# Nanobody mutations at the interface with a phage XkdN-like tail assembly chaperone

The target is the phage XkdN-like tail assembly chaperone protein (TAC) from *Paenibacillus aquistagni*.

Target sequence: MNRDPRLTLADLVAKKLQKQEKKRKTKDYFVPSLEGNVLIEQPEEAIVLKSMDMMGDGNLTSIVAAYDYLIYNSIAVFRDPELHKEYEIIDPIDIVSALLELNERFQIGEAITKMSGIEDLGNDVKN

Starting nanobody, numbered sequentially along the chain: DVQLQASGGGSVQAGGSLRLSCVASQNISGILLVGWYRQVPGSQRERVALIFGASIKYAGSVEGRFTISRDNAKNSIYLQMNNLKPEDSAVYYCRARLSESYWGQGTQVTVSS

Computed backbone of the complex, before any changes:
């Protein structure tokens, strides 16, 4: 019955419910500079699309800015106001560069991109 | 959902010591940001101390007298409070930040002169 390759209404409803339940994937990620794990939460699709727009020109500075944007929006602890106060952060996005080394920003940004189902955006540039 | 249970408060004379404890309902070893806050009635809750990864920060008024620590094996966060002053009297709250902030119910500290 539900083994027919054609989708049924019940299959579509189940798929919608499954998509809603899985929309916010999470991943623990060890960060050497922090000597601990951050919790990465899959960003909303709009965040991912904006990051792709930001890196569209292929410039390294644009790619790093896009990864900082992804990191900020995917790691809730980096949005904590008390943390911003302790690190004297005025522009919220600057918390990312204040806490992470450049290589970590690349690695985490790539991990978030892969978590979101997007192909490796910076790989061909490095070759 | 993380539940935090704070304890260890009490009454002491100025110059005395107390050790506050905060036990979590779940494993907190993966929680990067934990801390202690305090509040006097009618005032805003203020940060006393926090641990963020390898970094520890204190409010200036308690630096040198208070020590925050954590024991991940016991799912616990501690605040050792030495050389207590009457102005340290407050309700002390522990905090753990994951996706959301989770707060303990508070433990009263009263320091008499």
């Amino acid at each position: 019955m539900n083994r027919d390759p054609r989708l049924t209404l019940a299959d579509l409803v189940a798929k919608k419910l499954q998509k809603q339940e899985k929309k916010r994937k999470t991943k623990d990620y060890f960060v050497p500079s922090l000597e601990g794990n951050v919790l990465i939460e899959q960003p909303e699709e709009a965040i991912v699309l904006k990051s792709m727009d930001m890196m569209g020109d292929g410039n390294l500075t644009s790619i790093v800015a896009a990864y900082d944007y992804l990191i900020y929006n995917s790691i809730a602890v980096f949005r904590d106001p008390e943390l911003h106060k302790e690190y004297e952060i005025i522009d919220p996005i600057d918390i990312v560069s204040a806490l992470l080394e450049l290589n970590e920003r690349f690695q985490i940004g790539e991990a978030i991109t892969k978590m979101s189902g997007i192909e490796d955006l910076g790989n061909d540039v490095k070759n | 959902d993380v539940q935090l249970q704070a304890s260890g408060g009490g009454s002491v004379q100025a110059g005395g010591s107390l050790r506050l404890s905060c036990v979590a309902s779940q494993n907190i070893s993966g929680i990067l940001l934990v801390g202690w806050y305090r509040q006097v009635p009618g005032s805003q809750r203020e940060r006393v101390a926090l641990i963020f990864g390898a970094s520890i920060k204190y409010a200036g008024s308690v630096e040198g007298r208070f020590t925050i620590s954590r024991d991940n094996a016991k799912n616990s966060i501690y605040l050792q409070m030495n050389n207590l002053k009457p102005e340290d009297s407050a309700v002390y709250y522990c905090r753990a930040r994951l996706s959301e902030s989770y707060w303990g119910q508070g433990t009263q500290v009263t320091v008499s002169s």

All structures and effects on binding described here are computational predictions, not measurements.

## Design 1: K57R/R97F

K57R/R97F is predicted to bind better than the starting nanobody. In CDR2, K57 only packs against target E86, whereas R57 adds a salt bridge, a hydrogen bond to the E86 backbone and contact with target Y87. In CDR3, F97 gives up arginine's salt bridge to target D80 and hydrogen bond to the A76 backbone, and instead lies against A76, V77 and D80. A ring plausibly suits this partly nonpolar surface, although either mutation could drive the gain. This design becomes the incumbent.

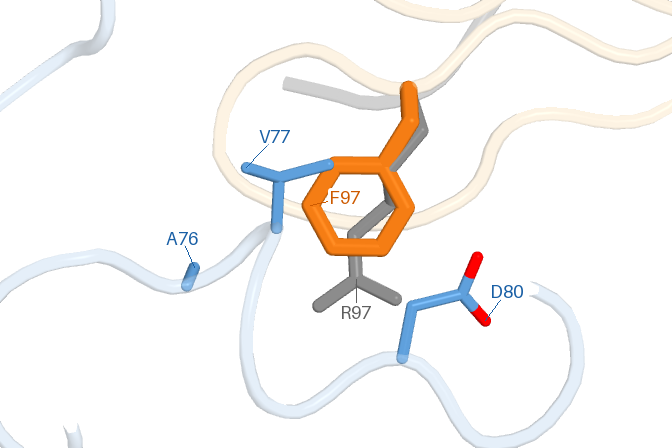
R97F beside target A76, V77 and D80, with the old side chain gray, the new one orange and target residues blue. The close-ups each come from a single predicted structure, whose polar contacts are dashed; the text counts only contacts that most of the models share.

## Design 2: F52Q/F97M

With F52Q/F97M, computed binding drops sharply, and no reliable pose emerges. The incumbent's F52, in CDR2, sits among target L34, L83, Y87 and L99, a hydrophobic cluster probably ill suited to a polar amide. M97 also removes the ring from target A76 and V77. Neither mutation is kept.

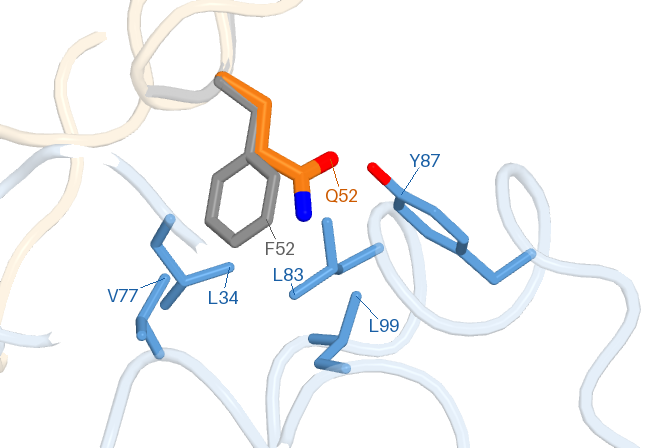
F52Q laid onto the incumbent's pose, with target L34, V77, L83, Y87 and L99.

## Design 3: L32D/R57A

L32D/R57A is predicted to bind far worse than the incumbent. The complex is too uncertain to assign new contacts. Alanine cannot reproduce the polar bonds of R57 to target E86, and aspartate puts a charge where CDR1's L32 meets target G36, so either could be costly.

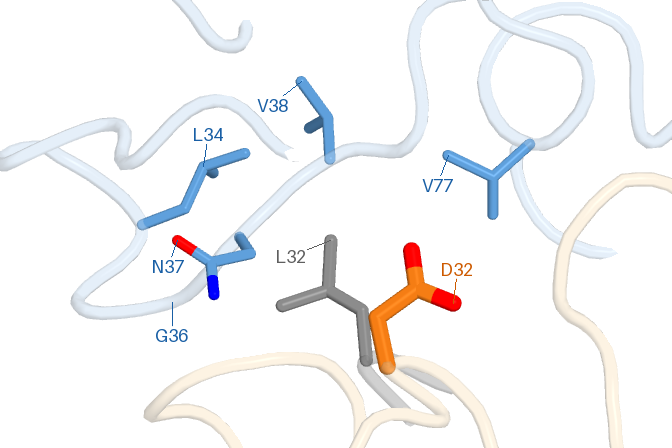
L32D superimposed on the incumbent's pose, near target L34, G36, N37, V38 and V77.

## Design 4: F52Y/R95E

Computed binding falls steeply for F52Y/R95E, which cannot be placed with confidence. In CDR3, R95 forms a salt bridge with target D80 and touches E82, so a glutamate here would likely be repelled. Y52 meanwhile brings a hydroxyl to the hydrophobic cluster. The incumbent stands.

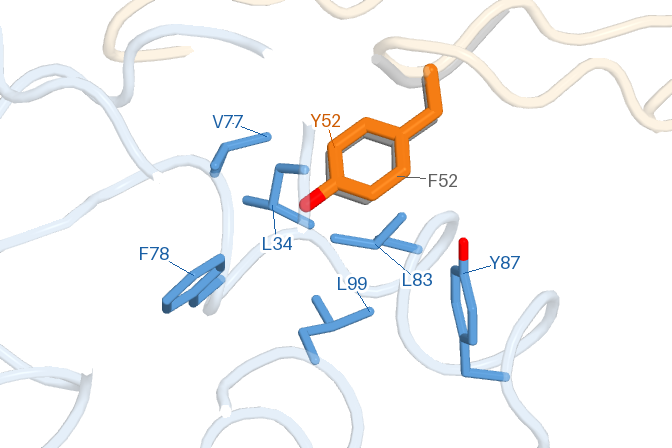
F52Y laid onto the incumbent's pose, among target L34, V77, F78, L83, Y87 and L99.

## Design 5: L32F/F97G

For L32F/F97G, the prediction is much weaker binding, with no dependable pose. Glycine removes the side chain that covers target A76, V77 and D80 and may loosen CDR3. Phenylalanine may also be too bulky where binder L32 approaches target G36. Both are discarded.

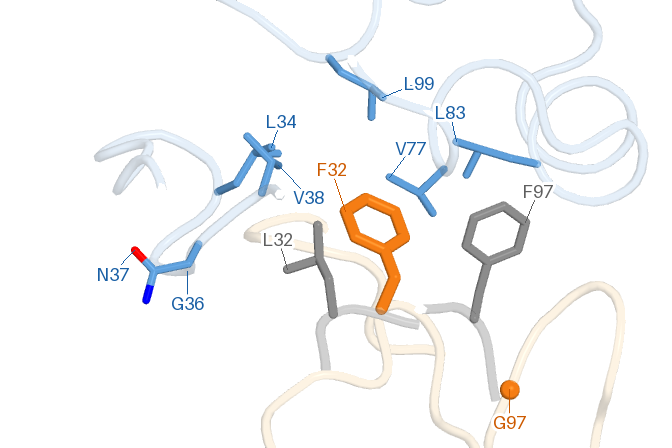
L32F and F97G, with target L34, G36, N37, V38, V77, L83 and L99.

## Design 6: G30L/L98R

G30L/L98R raises computed binding. In CDR1, G30 only grazes target N37, while L30 packs against it. In CDR3, L98 has no persistent contact in the incumbent, but R98 forms a salt bridge with target D28 and rests on L39. Both mutations thus engage the target's strands from underused positions, and their contributions cannot be separated. The pair is carried forward in the new incumbent.

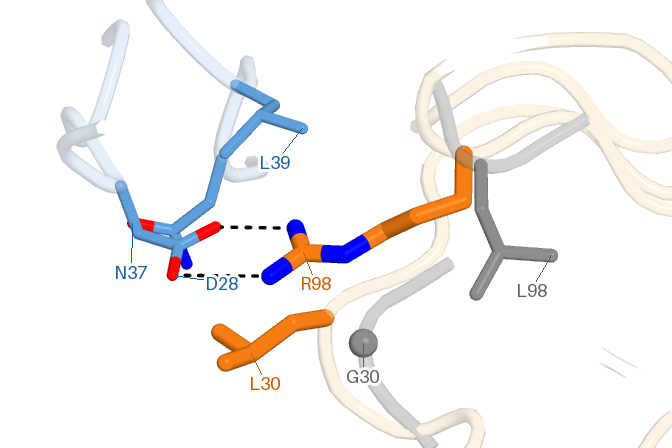
L98R and G30L, with target D28, N37 and L39.

## Design 7: L32D/S55R

L32D/S55R is predicted to bind worse. D32 trades leucine's contacts with target L34 and G36 for V38 and V77. In CDR2, S55 scarcely reaches target Y87, whereas R55 hydrogen-bonds to the backbones of target S33 and L99 and touches L34.

Elsewhere, binder F52 gains target V77 and F78 but loses Y87, binder L30 leaves target N37, and framework R47 no longer packs against target E86. These shifts may outweigh the new bonds, and the incumbent is retained.

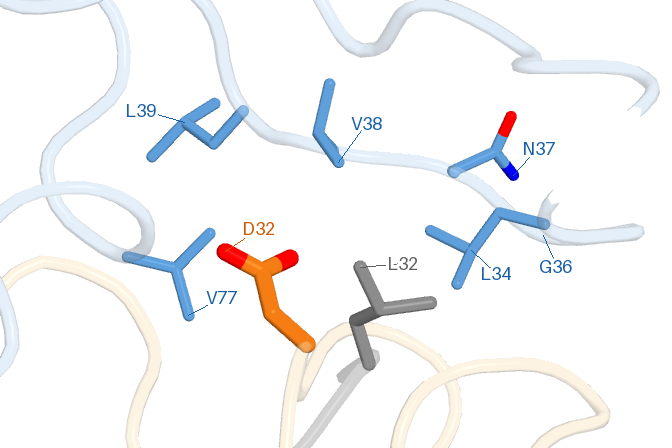
L32D, with target L34, G36, N37, V38, L39 and V77.

## Design 8: F97A/R98Y

Computed binding goes down a long way with F97A/R98Y. A97 only brushes target D80, giving up the ring's packing against A76 and V77. Y98 keeps contact with target L39 but loses the salt bridge to D28. Binder R47 and L50 also lose packing against target E86, and binder R57 against target Y87, suggesting that the disturbance spreads beyond CDR3. Neither mutation is adopted.

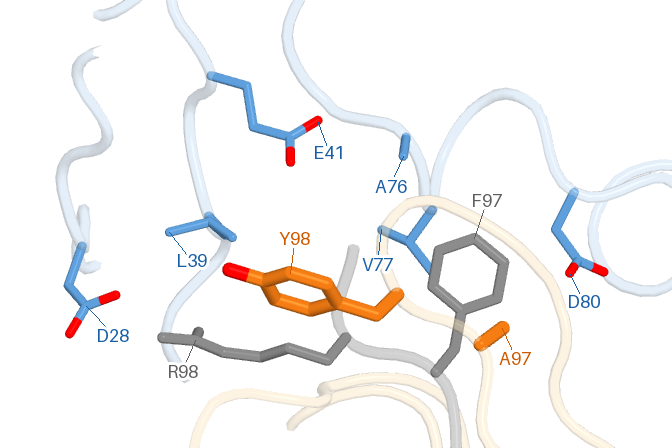
R98Y and F97A, with target D28, L39, E41, A76, V77 and D80.

## Design 9: L32E/G53V

The L32E/G53V design is predicted to bind better. E32 leaves target L34 and G36, lies along V38, L39 and V77, and hydrogen-bonds to the L39 backbone. D32 lacks that bond in design 7, perhaps because it is shorter. In CDR2, V53 replaces a glycine that hardly meets target L34 and covers both L34 and G36, the surface vacated by binder L32, so the mutations may be complementary.

Binder L33 gains target L83, and framework Y37 gains a hydrogen bond to target E82, although binder A54 loses its backbone bond to target L34. This design takes over as the incumbent.

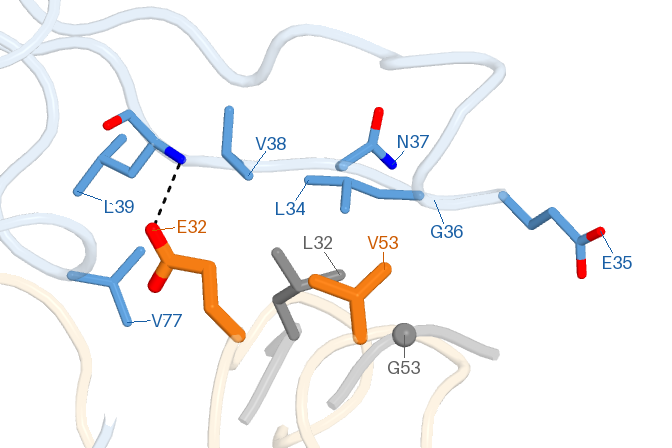
L32E and G53V, with target L34, E35, G36, N37, V38, L39 and V77.

## Design 10: F52I/S55T

F52I/S55T lowers computed binding. F52 spans target L34, V77, L83, Y87 and L99, while I52 reaches only L83 and E86. T55, like the serine before it, barely meets target Y87. The loss therefore probably arises at binder position 52, where hydrophobicity alone seems insufficient without the ring's breadth. The incumbent remains.

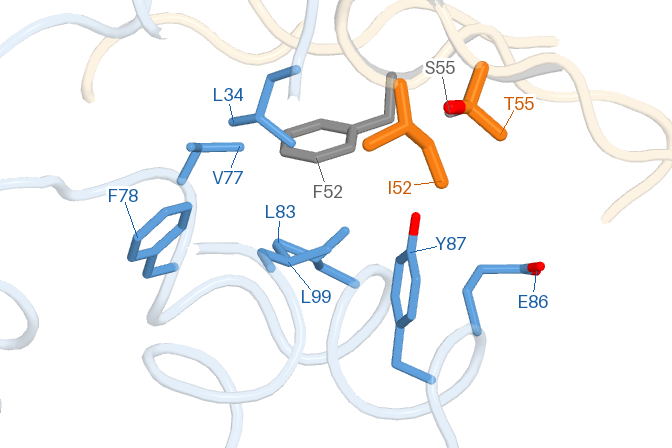
F52I and S55T, with target L34, V77, F78, L83, E86, Y87 and L99.

## Design 11: E32P/A54S

Predicted binding is worse with E32P/A54S. P32 retains target V77 but loses V38 and L39, including the backbone hydrogen bond, and binder Y37 loses its bond to target E82. In CDR2, S54 turns alanine's marginal contacts into a hydrogen bond to the target L34 backbone and packing against E35. That gain apparently fails to compensate, and the pair is dropped.

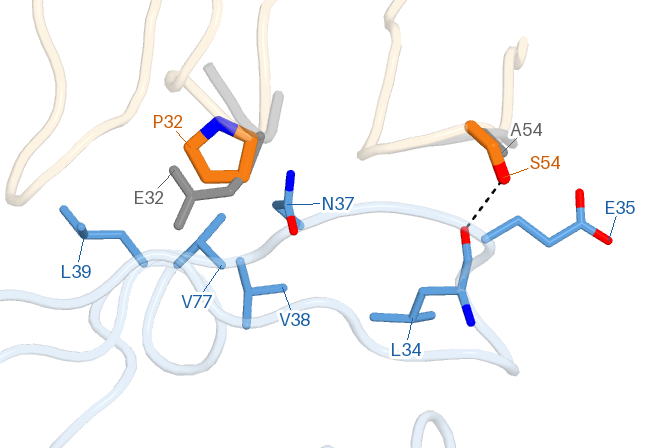
E32P and A54S, with target L34, E35, N37, V38, L39 and V77.

## Design 12: V53L/R98Y

V53L/R98Y leaves computed binding essentially unchanged. L53 covers target L34 and G36 as valine does. Y98 stays on target L39 and replaces the salt bridge to D28 with a hydrogen bond. Tyrosine's apparent acceptability here points to F97A as the main liability in design 8, though the backgrounds differ. The incumbent is kept.

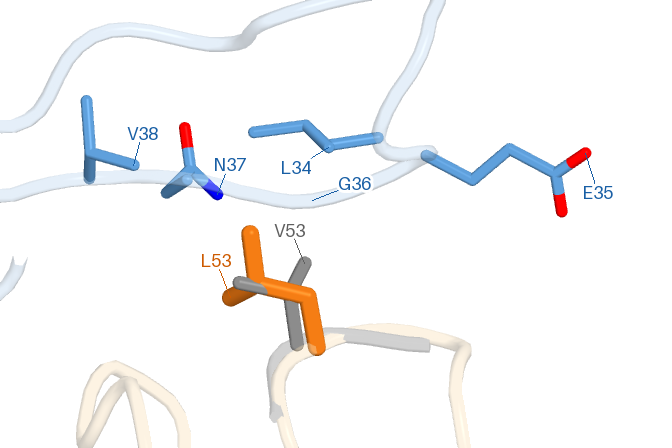
V53L, with target L34, E35, G36, N37 and V38.

## Design 13: F52Y/S99P

F52Y/S99P is predicted to bind much worse and yields no trustworthy pose. Proline removes the hydrogen bond from CDR3's S99 to target E41 and constrains the loop. F52Y, shared with design 4, again accompanies a large drop. Its hydroxyl may fit poorly in the hydrophobic cluster, but the mutation is never tested alone.

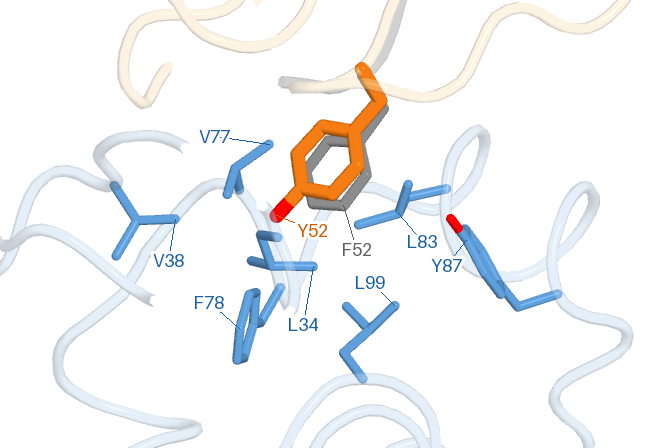
F52Y superimposed on the incumbent's pose, with target L34, V38, V77, F78, L83, Y87 and L99.

## Design 14: I31L/R98L

Computed binding goes down with I31L/R98L. Position 31 in CDR1 makes no lasting target contact with either side chain. L98 loses the salt bridge to target D28 and only skims L39. Taken with designs 6 and 12, this suggests that binder position 98 benefits from a long side chain with a polar tip, although an indirect effect of I31L remains possible. Neither is retained.

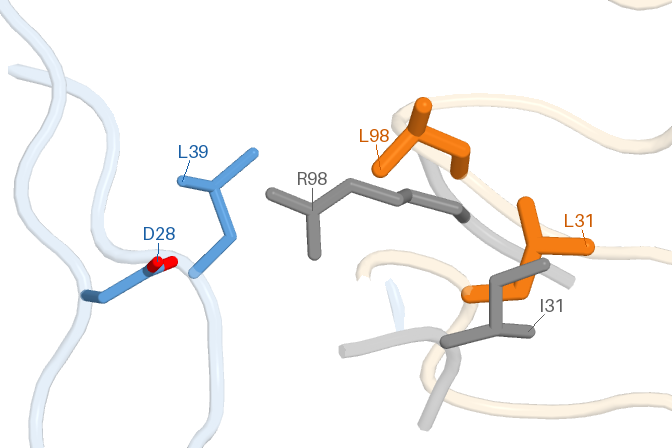
R98L and I31L, with target D28 and L39.

## Design 15: L33I/S99T

L33I/S99T is predicted to bind about as well as the incumbent, which stays in place. In CDR1, I33 preserves leucine's contacts with target V77 and L83. T99 loses the hydrogen bond to target E41 and only grazes L39, E41 and A76, while binder E32 loses packing against target L39. The E41 bond thus appears dispensable.

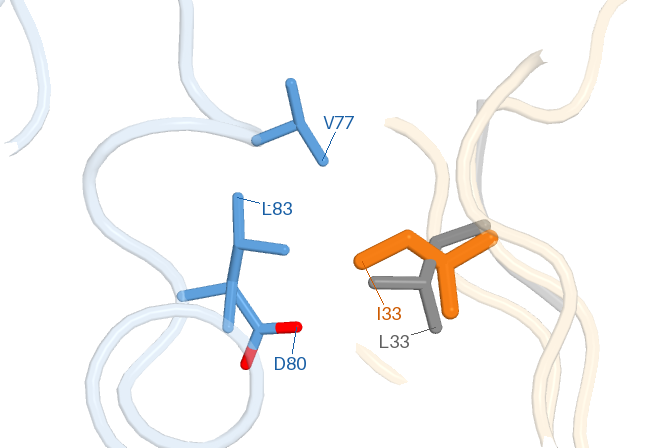
L33I, with target V77, D80 and L83.

## Design 16: L33F/R57E

With L33F/R57E, computed binding declines sharply and the pose is unresolved. E57 puts a negative charge where arginine engages target E86, which probably causes repulsion. F33 may also crowd target V77 and L83, against which leucine and isoleucine both fit. Neither mutation is carried forward.

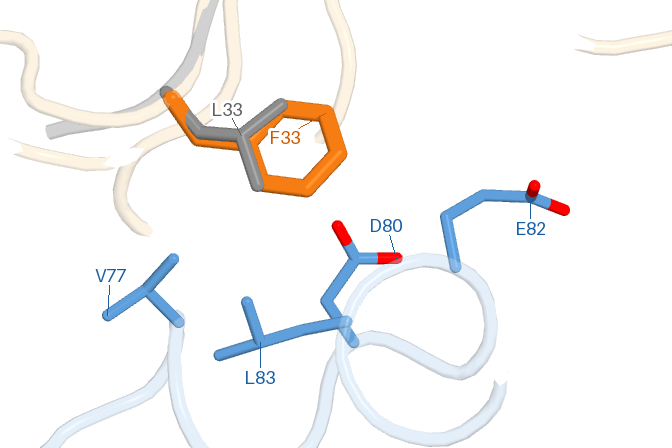
L33F laid onto the incumbent's pose, with target V77, D80, E82 and L83.

## Final design and target preferences

Design 9 is the best overall. It carries G30L/L32E/G53V/K57R/R97F/L98R, has a confidently modelled interface and is predicted to bind far better than the starting nanobody.

Final sequence: DVQLQASGGGSVQAGGSLRLSCVASQNISLIELVGWYRQVPGSQRERVALIFVASIRYAGSVEGRFTISRDNAKNSIYLQMNNLKPEDSAVYYCRAFRSESYWGQGTQVTVSS

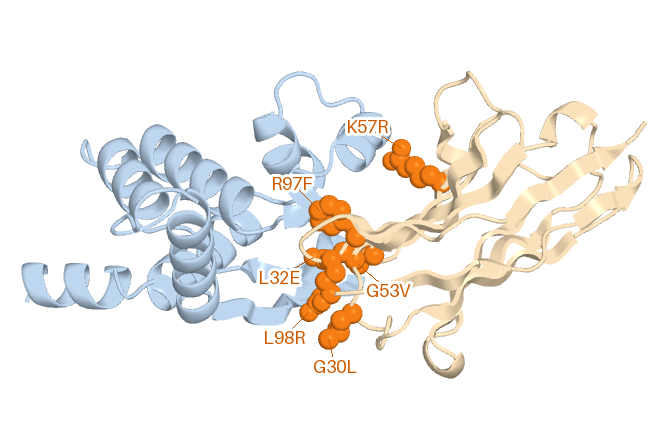
The whole final complex, with the target pale blue, the binder pale orange and side chains that differ from the start shown as orange spheres.

Because every mutation is tested in a pair, preferences at single positions are inferences. On the target's nonpolar surface, the predictions favor phenylalanine at binder position 52, among target L34, V77, L83, Y87 and L99, and at binder position 97, over target A76 and V77. Medium-sized aliphatic residues complete this packing: leucine or isoleucine at binder position 33 and valine or leucine at 53.

The target's acidic residues appear to prefer basic partners, with binder R47 and R57 at target E86 and binder R95 at target D80. Along the target's strands, the predictions favor glutamate at binder position 32, reaching the L39 backbone, and arginine or tyrosine at binder position 98, reaching D28.

They argue against replacing F52, shrinking F97, enlarging L33 to an aromatic, placing acids at binder position 57 or 95, and removing the long basic side chain at 57. Designs with proline at binder position 32 or 99 also fare worse, and new hydrogen bonds from 54 or 55 accompany no computed gain when established contacts are lost.